Nanobody mutations against a Paenibacillus CheW-like protein

The target is a CheW-like domain-containing protein from Paenibacillus.

Target sequence: MASADHYIELGIADESYGIKLGSIHEIIRMQEITFVPNHSKPYLKGVMNLRGSIVPIVSLRCRFGMNEITPNPATRIIVVNSDGLLVGLIVDNVQQVIALDDVQAPPERLGHLDGRFIAAIGQKNGKLIGILHMEYILEAG

Starting nanobody, numbered sequentially like the target: EVQLVESGGGLVQAGESLRLSCAASGSTFGINIMGWYRQPPGKQREGVAAIFRSGFEVYAESVKGRFAISKANAKNTVYLQMNSLRPEDTAVYYCKVNKGLTEYWGQGTQVTVSS

A model of the two together, with the target as the first chain:
């Protein structure tokens, strides 16, 4: 059996999700974002400069239809590589590295969250973790 | 091409500490993640800790508070300080680095914790 994929467990509004570790470029503290209004995609908050690269920033709370919060010391930006493009995701916190077993198809809905934001459901020690569907989250209008 | 050389494994009693080191050499520019994994006897390899280029650290829940990952950028070396060791920490410990889409693994070093 091949090694299980490893994920970074992250928190948004008291729920936990996973992002595949291999798709993560960097995890950084919240930093100054240059606001760039986008009326059609309000979850695109603007851009930041990451060592000379301009990286668009997405609020996952906003993308998921949740109320935003004021950033705090736990707030992180997870910089993901999606098809060769770097995009920063604002999350409430980053928890741990985990291996997920028994990865399964996602439900159509996860509470009030559109299930299409979830690529799969994985398990660690009986805990269910929703693996985020980066392509849908970043590209669907 | 990146080569990884691990060291610091051994046999210890429960409650003791060990420090693992992993030196990266070769084409090391662009390494963005350095980490430690372990394979307990008869089990799948599992992630233990990783440190990102930014210095951000993540840990498996089972080792939080006991293990500490760090790096020396000038030496392209990642360390794992393992305190308060338990028999269930017994495993072959592997260093891994990510350079863009490519992963490089070390040969592994045995850590055995007797009760």
């Amino acid at each position: 059996m091949a090694s299980a994929d490893h994920y970074i467990e992250l928190g948004i509004a008291d729920e936990s999700y996973g992002i595949k570790l291999g798709s993560i470029h960097e995890i950084i503290r919240m930093q100054e974002i240059t606001f760039v209004p986008n009326h059609s995609k309000p979850y695109l908050k603007g851009v930041m400069n990451l060592r000379g690269s301009i990286v668009p920033i997405v609020s996952l709370r906003c993308r998921f239809g949740m109320n935003e919060i004021t950033p705090n010391p736990a707030t992180r930006i997870i910089v993901v590589n999606s098809d060769g493009l770097l995009v920063g995701l604002i999350v409430d916190n980053v928890q741990q590295v985990i291996a997920l077993d028994d990865v399964q198809a996602p439900p159509e809905r996860l509470g009030h969250l559109d299930g299409r934001f979830i690529a799969a459901i994985g398990q660690k020690n009986g805990k269910l973790i929703g693996i985020l569907h980066m392509e849908y989250i970043l590209e669907a209008g | 091409e990146v080569q990884l050389v691990e060291s610091g494994g051994g046999l210890v009693q429960a409650g003791e500490s060990l420090r693992l080191s992993c030196a990266a050499s070769g084409s090391t520019f662009g390494i963005n993640i350095m980490g430690w994994y372990r394979q307990p006897p008869g089990k799948q390899r599992e992630g233990v800790a990783a440190i990102f280029r930014s210095g951000f650290e993540v840990y498996a829940e089972s080792v939080k508070g006991r293990f500490a990952i760090s790096k020396a950028n000038a030496k392209n070396t990642v360390y794992l300080q393992m305190n308060s060791l338990r028999p269930e920490d017994t495993a072959v410990y592997y260093c891994k680095v990510n350079k863009g889409l490519t992963e490089y693994w070390g040969q592994g070093t045995q850590v055995t914790v007797s009760s």

All structures and binding outcomes here are computational predictions, and none has been measured.

The first variant adds S54N and F56W to the starting template and is computed to be strongly unfavorable. In the template's CDR2, S54 lies against target E26 and hydrogen-bonds to the I27 backbone, while F56 rests on target I27, R76 and V94. Both replacements are larger and may crowd the site, but the variant has no reliable pose to show this.

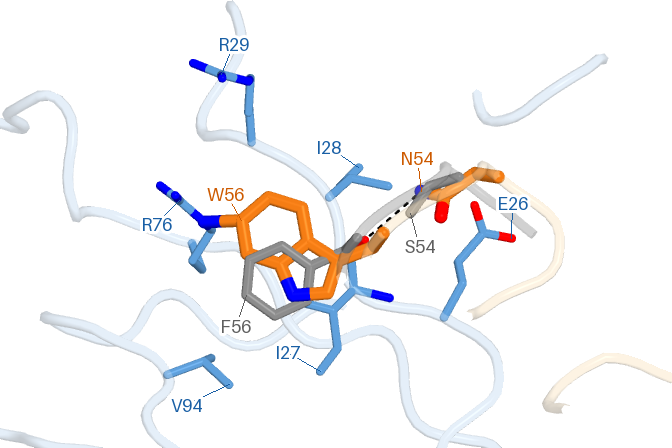
F56W and S54N near target E26, I27, R76 and V94, with old side chains gray, new ones orange and target residues blue. Only one of the repeated predictions is pictured each time, with dashes for its possible hydrogen bonds; a bond that most other predictions lack is treated as absent in the text.

F52H with R53F is also computed to be very unfavorable, leaving the binding pose uncertain. Binder F52 normally touches target L21, I24, E26 and I27, a largely nonpolar patch that may suit histidine poorly. Binder R53 sits against the like-charged target R51, and removing that charge does not save the pair.

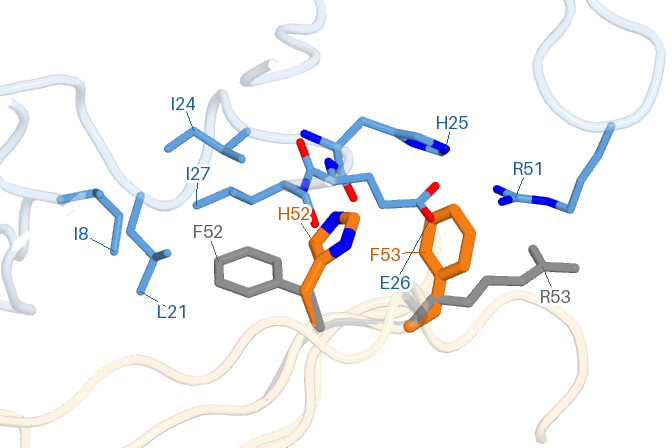
F52H and R53F, overlaid on the template pose, near target L21, I24, I27 and R51.

Pairing F52A with S54N is computed to be heavily unfavorable, with no dependable placement. Alanine gives up the ring that covers target L21, I24 and I27, and asparagine may disturb the serine's backbone hydrogen bond.

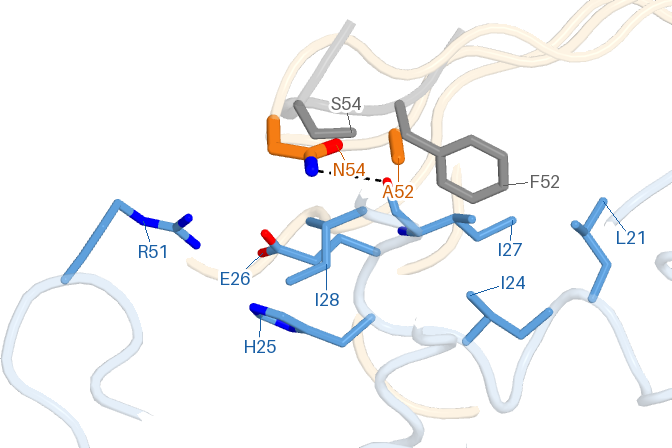
F52A and S54N near target L21, I24, E26 and I27.

For N32S, I33Q and S54G together, the computed effect is strongly unfavorable. In CDR1, N32 hydrogen-bonds to the backbone of target H25, and I33 only grazes target L21 and I24. Glycine also removes the hydroxyl at binder position 54. No clear pose emerges, and the cost cannot be assigned to one mutation.

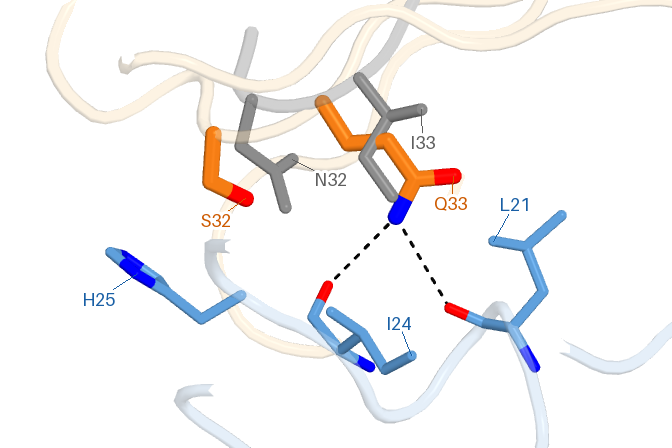
I33Q and N32S near target L21, I24 and H25.

F56L alone is computed to be very unfavorable and yields no trustworthy pose. Leucine stays hydrophobic but lacks the flat ring that lay against target I27, R76 and V94, which suggests that nonpolar character alone is insufficient here.

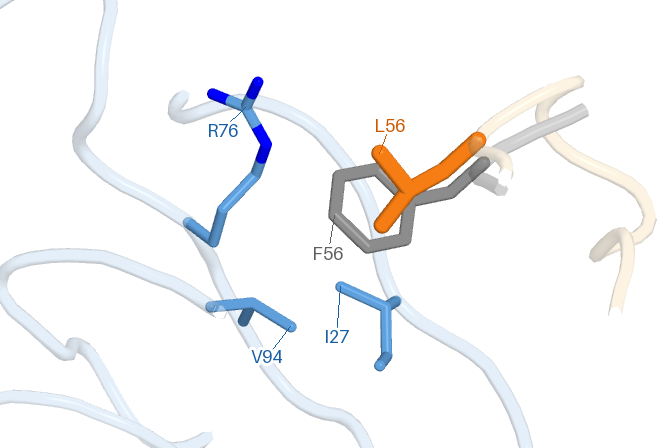
F56L near target I27, R76 and V94.

The combination of N32R, F52L and F56Y is computed to be markedly unfavorable. It puts a long, charged side chain at the hydrogen bond to target H25 and alters both CDR2 phenylalanines. With the pose unresolved, any of these could be responsible.

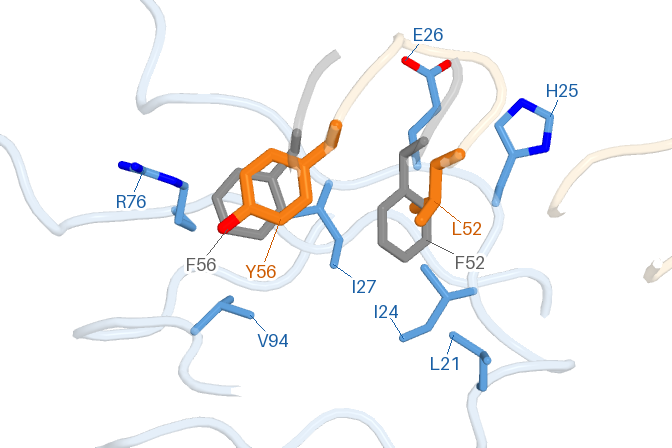
F52L and F56Y near target L21, I24, I27, R76 and V94.

A variant carrying F52V and S54Y is computed to be strongly unfavorable and cannot be placed reliably. Valine probably reaches less of the patch around target I24, while tyrosine may be too bulky for the serine's place beside target E26.

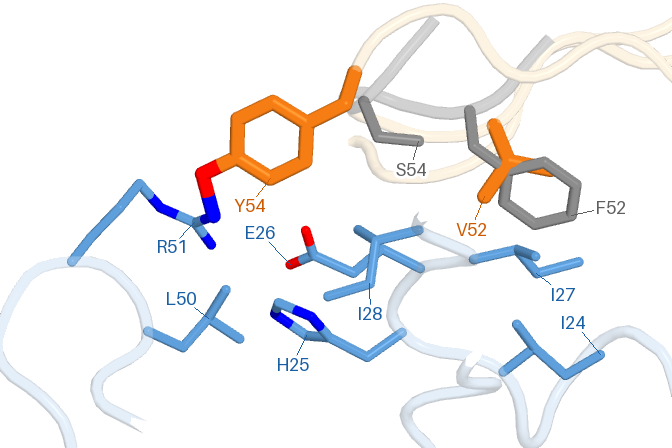
S54Y and F52V near target I24, E26, I27 and R51.

R53K with F56Y is computed to be very unfavorable, although both mutations are conservative. Lysine keeps a positive charge beside target R51, and tyrosine adds a hydroxyl to the ring that met target R76 and V94. The pose is uncertain, and the template's contacts do not explain so large a loss.

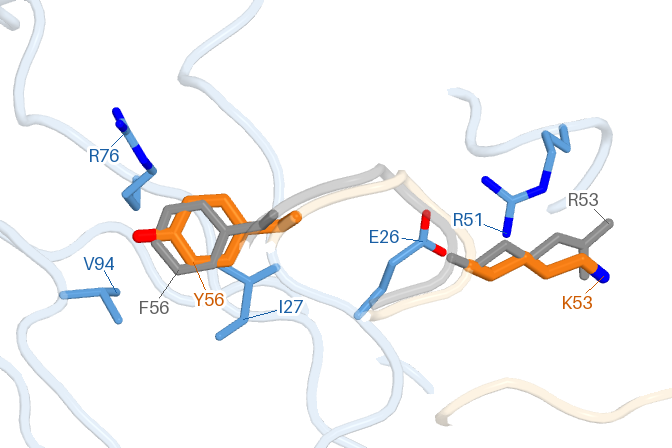
F56Y and R53K near target I27, R51, R76 and V94.

Combining F52Y, S54G and F56L gives a result computed to be heavily unfavorable, again without a credible pose. F56L has the same effect alone, so little can be learned about the binder's tyrosine or glycine.

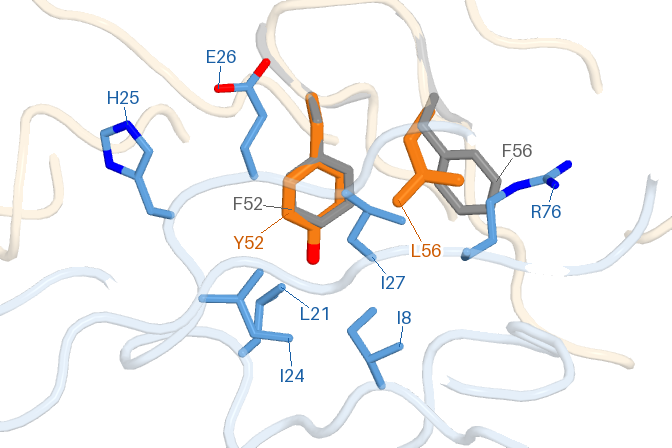
F52Y and F56L, overlaid on the template pose, near target L21, I24, I27 and R76.

F52P with V58W is computed to be strongly unfavorable, with no settled placement. Proline removes the aromatic ring and may distort CDR2. Binder V58 fits against target I8 and V97, where tryptophan may lack room.

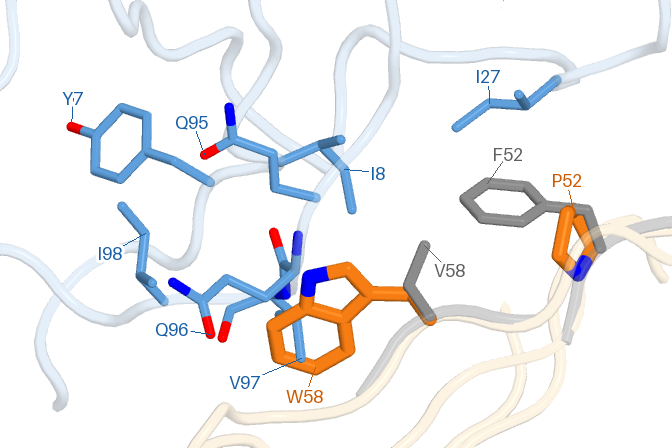
F52P and V58W, overlaid on the template pose, near target I8, I27 and V97.

On its own, S54D is computed to be very unfavorable. No reliable pose results, but a plausible cause is that aspartate brings negative charge next to target E26 and cannot donate a hydrogen bond as the serine hydroxyl does.

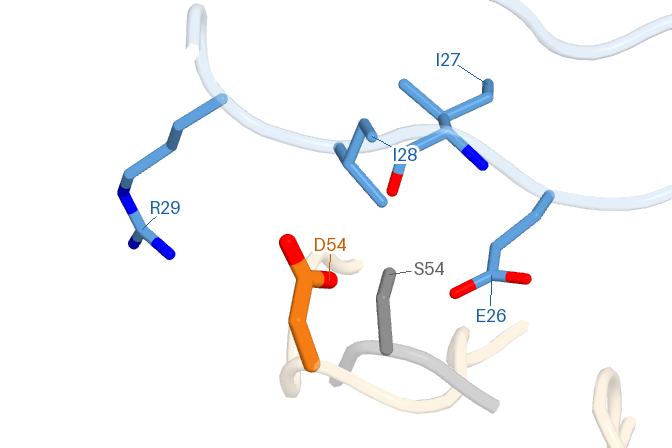
S54D near target E26, I27, I28 and R29.

Together, N32K and S54Y are computed to be markedly unfavorable, and the pose is again uncertain. Each replaces a small residue that hydrogen-bonds to the target backbone, at H25 and I27 respectively, with a larger one that may not preserve the geometry.

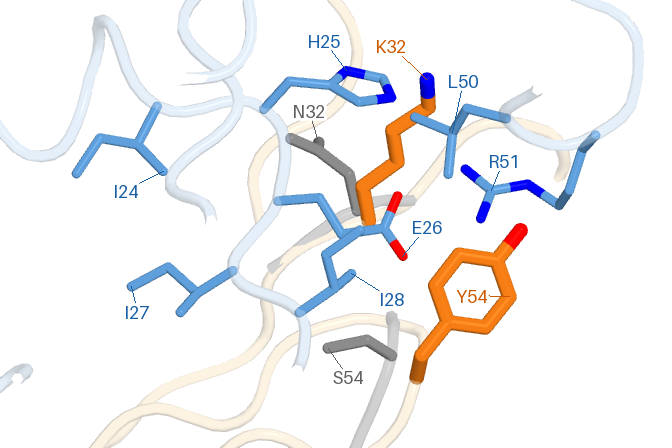
S54Y and N32K, overlaid on the template pose, near target H25, E26 and I27.

F56E is computed to be favorable and becomes the template. Glutamate retains the contacts with target I27 and R76, gives up V94, reaches I28 and R29, and forms salt bridges with R29 and R76. Binder F52 meanwhile loses touch with target I24. Pairing with the arginines probably more than repays the loss of the ring, which the neutral leucine could not do.

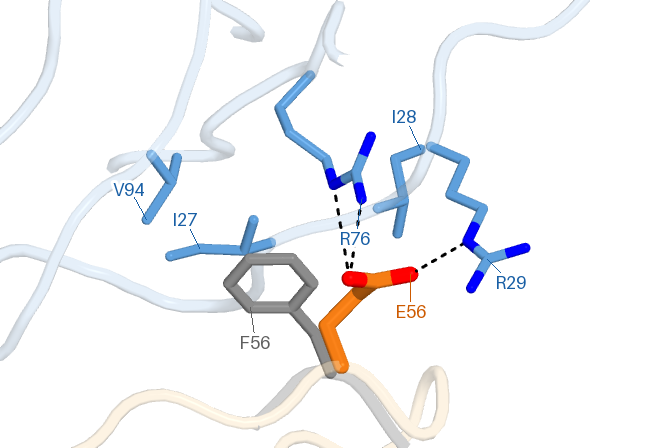
F56E near target I27, I28, R29, R76 and V94.

On this template, F29S, F52W and L101K are together computed to be favorable, and all three are carried forward. Where binder F52 touched only target E26 and I27, tryptophan also reaches I8, L21 and I24. Binder position 29 has no stable target contact before or after, and L101K in CDR3 loses a contact with target N81. Binder N32 and S54 also stop resting against target H25 and I28, respectively. Wider hydrophobic coverage by W52 is the likeliest benefit, though this variant does not isolate it.

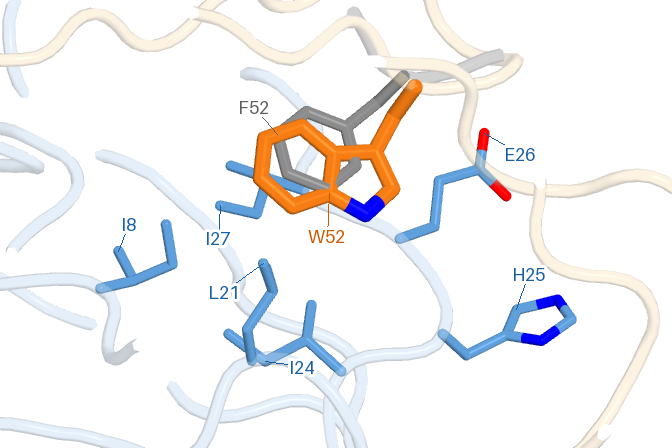
F52W near target I8, L21, I24, E26 and I27.

Adding R53E and E57T is computed to be favorable, making this variant the template. Binder E53 stays against target R51 and replaces the like-charge pairing with a salt bridge, while neither residue at binder position 57 makes a lasting contact. Nearby, W52 loses target L21 but gains a hydrogen bond to the I24 backbone, and S54 gains one to target E26. The charge reversal is the natural explanation, although E57T may contribute.

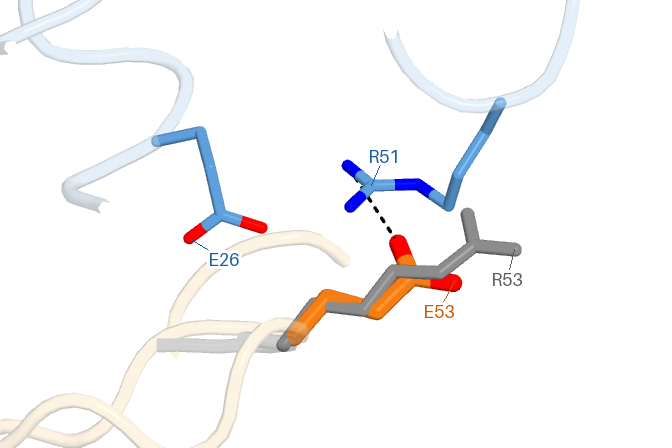
R53E near target E26 and R51.

The single mutation V58I is computed to be strongly unfavorable. Isoleucine keeps the valine's contacts with target I8 and V97 and adds V94, Q95 and Q96. Binder W52 regains target L21 but loses its hydrogen bond to the I24 backbone. The extra bulk may shift CDR2 out of its preferred fit, though the contacts do not fully explain the size of the loss.

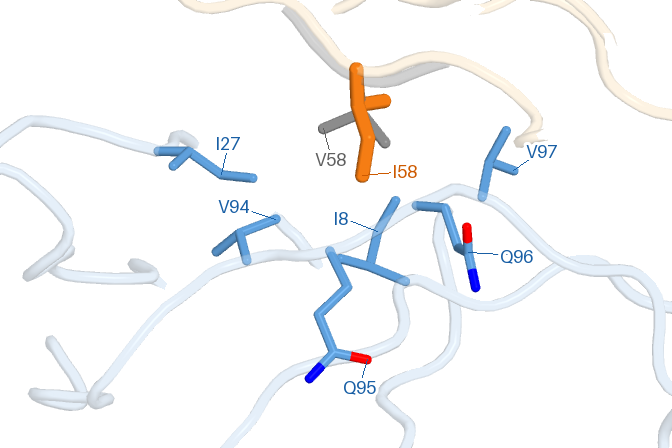
V58I near target I8, V94, Q95, Q96 and V97.

The reversion W52F is computed to be unfavorable. Phenylalanine keeps target E26 and I27 but loses I8 and I24, along with the backbone hydrogen bond. Binder S54 loses a hydrogen bond to target E26, and new contacts from S54 to target I28 and from E56 to I28 and R29 do not compensate. This isolates a benefit of tryptophan in the current template, probably from its larger ring and its NH donor.

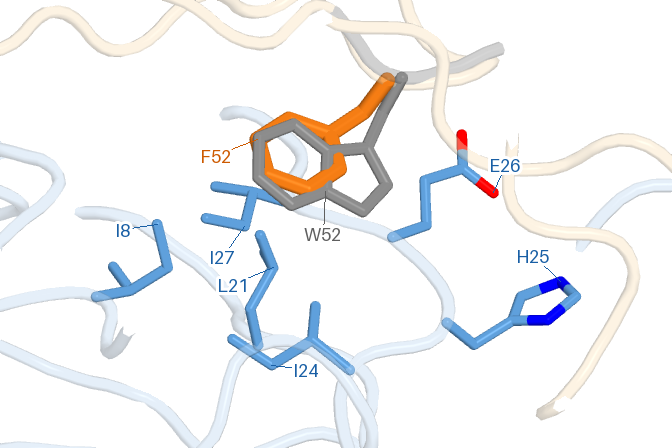
W52F near target I8, L21, I24, E26 and I27.

The best design carries F29S, F52W, R53E, F56E, E57T and L101K. It is computed to be far more favorable than the start, and its interface is predicted with confidence.

Final sequence: EVQLVESGGGLVQAGESLRLSCAASGSTSGINIMGWYRQPPGKQREGVAAIWESGETVYAESVKGRFAISKANAKNTVYLQMNSLRPEDTAVYYCKVNKGKTEYWGQGTQVTVSS

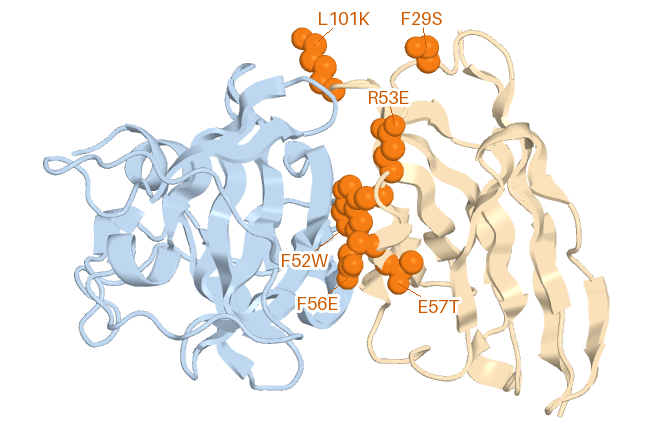
The final complex, with the target pale blue, the binder pale orange and side chains that differ from the start as orange spheres.

For this target, the predictions favor an interface carried mainly by CDR2. They favor tryptophan at binder position 52, covering target I8, I24, E26 and I27 and hydrogen-bonding to the I24 backbone. They also favor glutamates facing the target's arginines: E56 with R29 and R76, and, on less direct evidence, E53 with R51. Position 54 appears best left as a small, neutral serine that hydrogen-bonds to target E26 and the I27 backbone, and position 58 as a compact valine against target I8 and V97.

Around this core, the modelled binder keeps N32 bonded to the target H25 backbone, I33 against L21, Y37 and G47 at H6, Y59 paired backbone to backbone with V97, and K64 bonded to Q95 and Q96. None of these is tested alone, nor are the carried mutations at positions 29, 57 and 101. The predictions argue against a smaller side chain at 52, aspartate at 54, leucine at 56 and added bulk at 58, even when that bulk makes more contacts.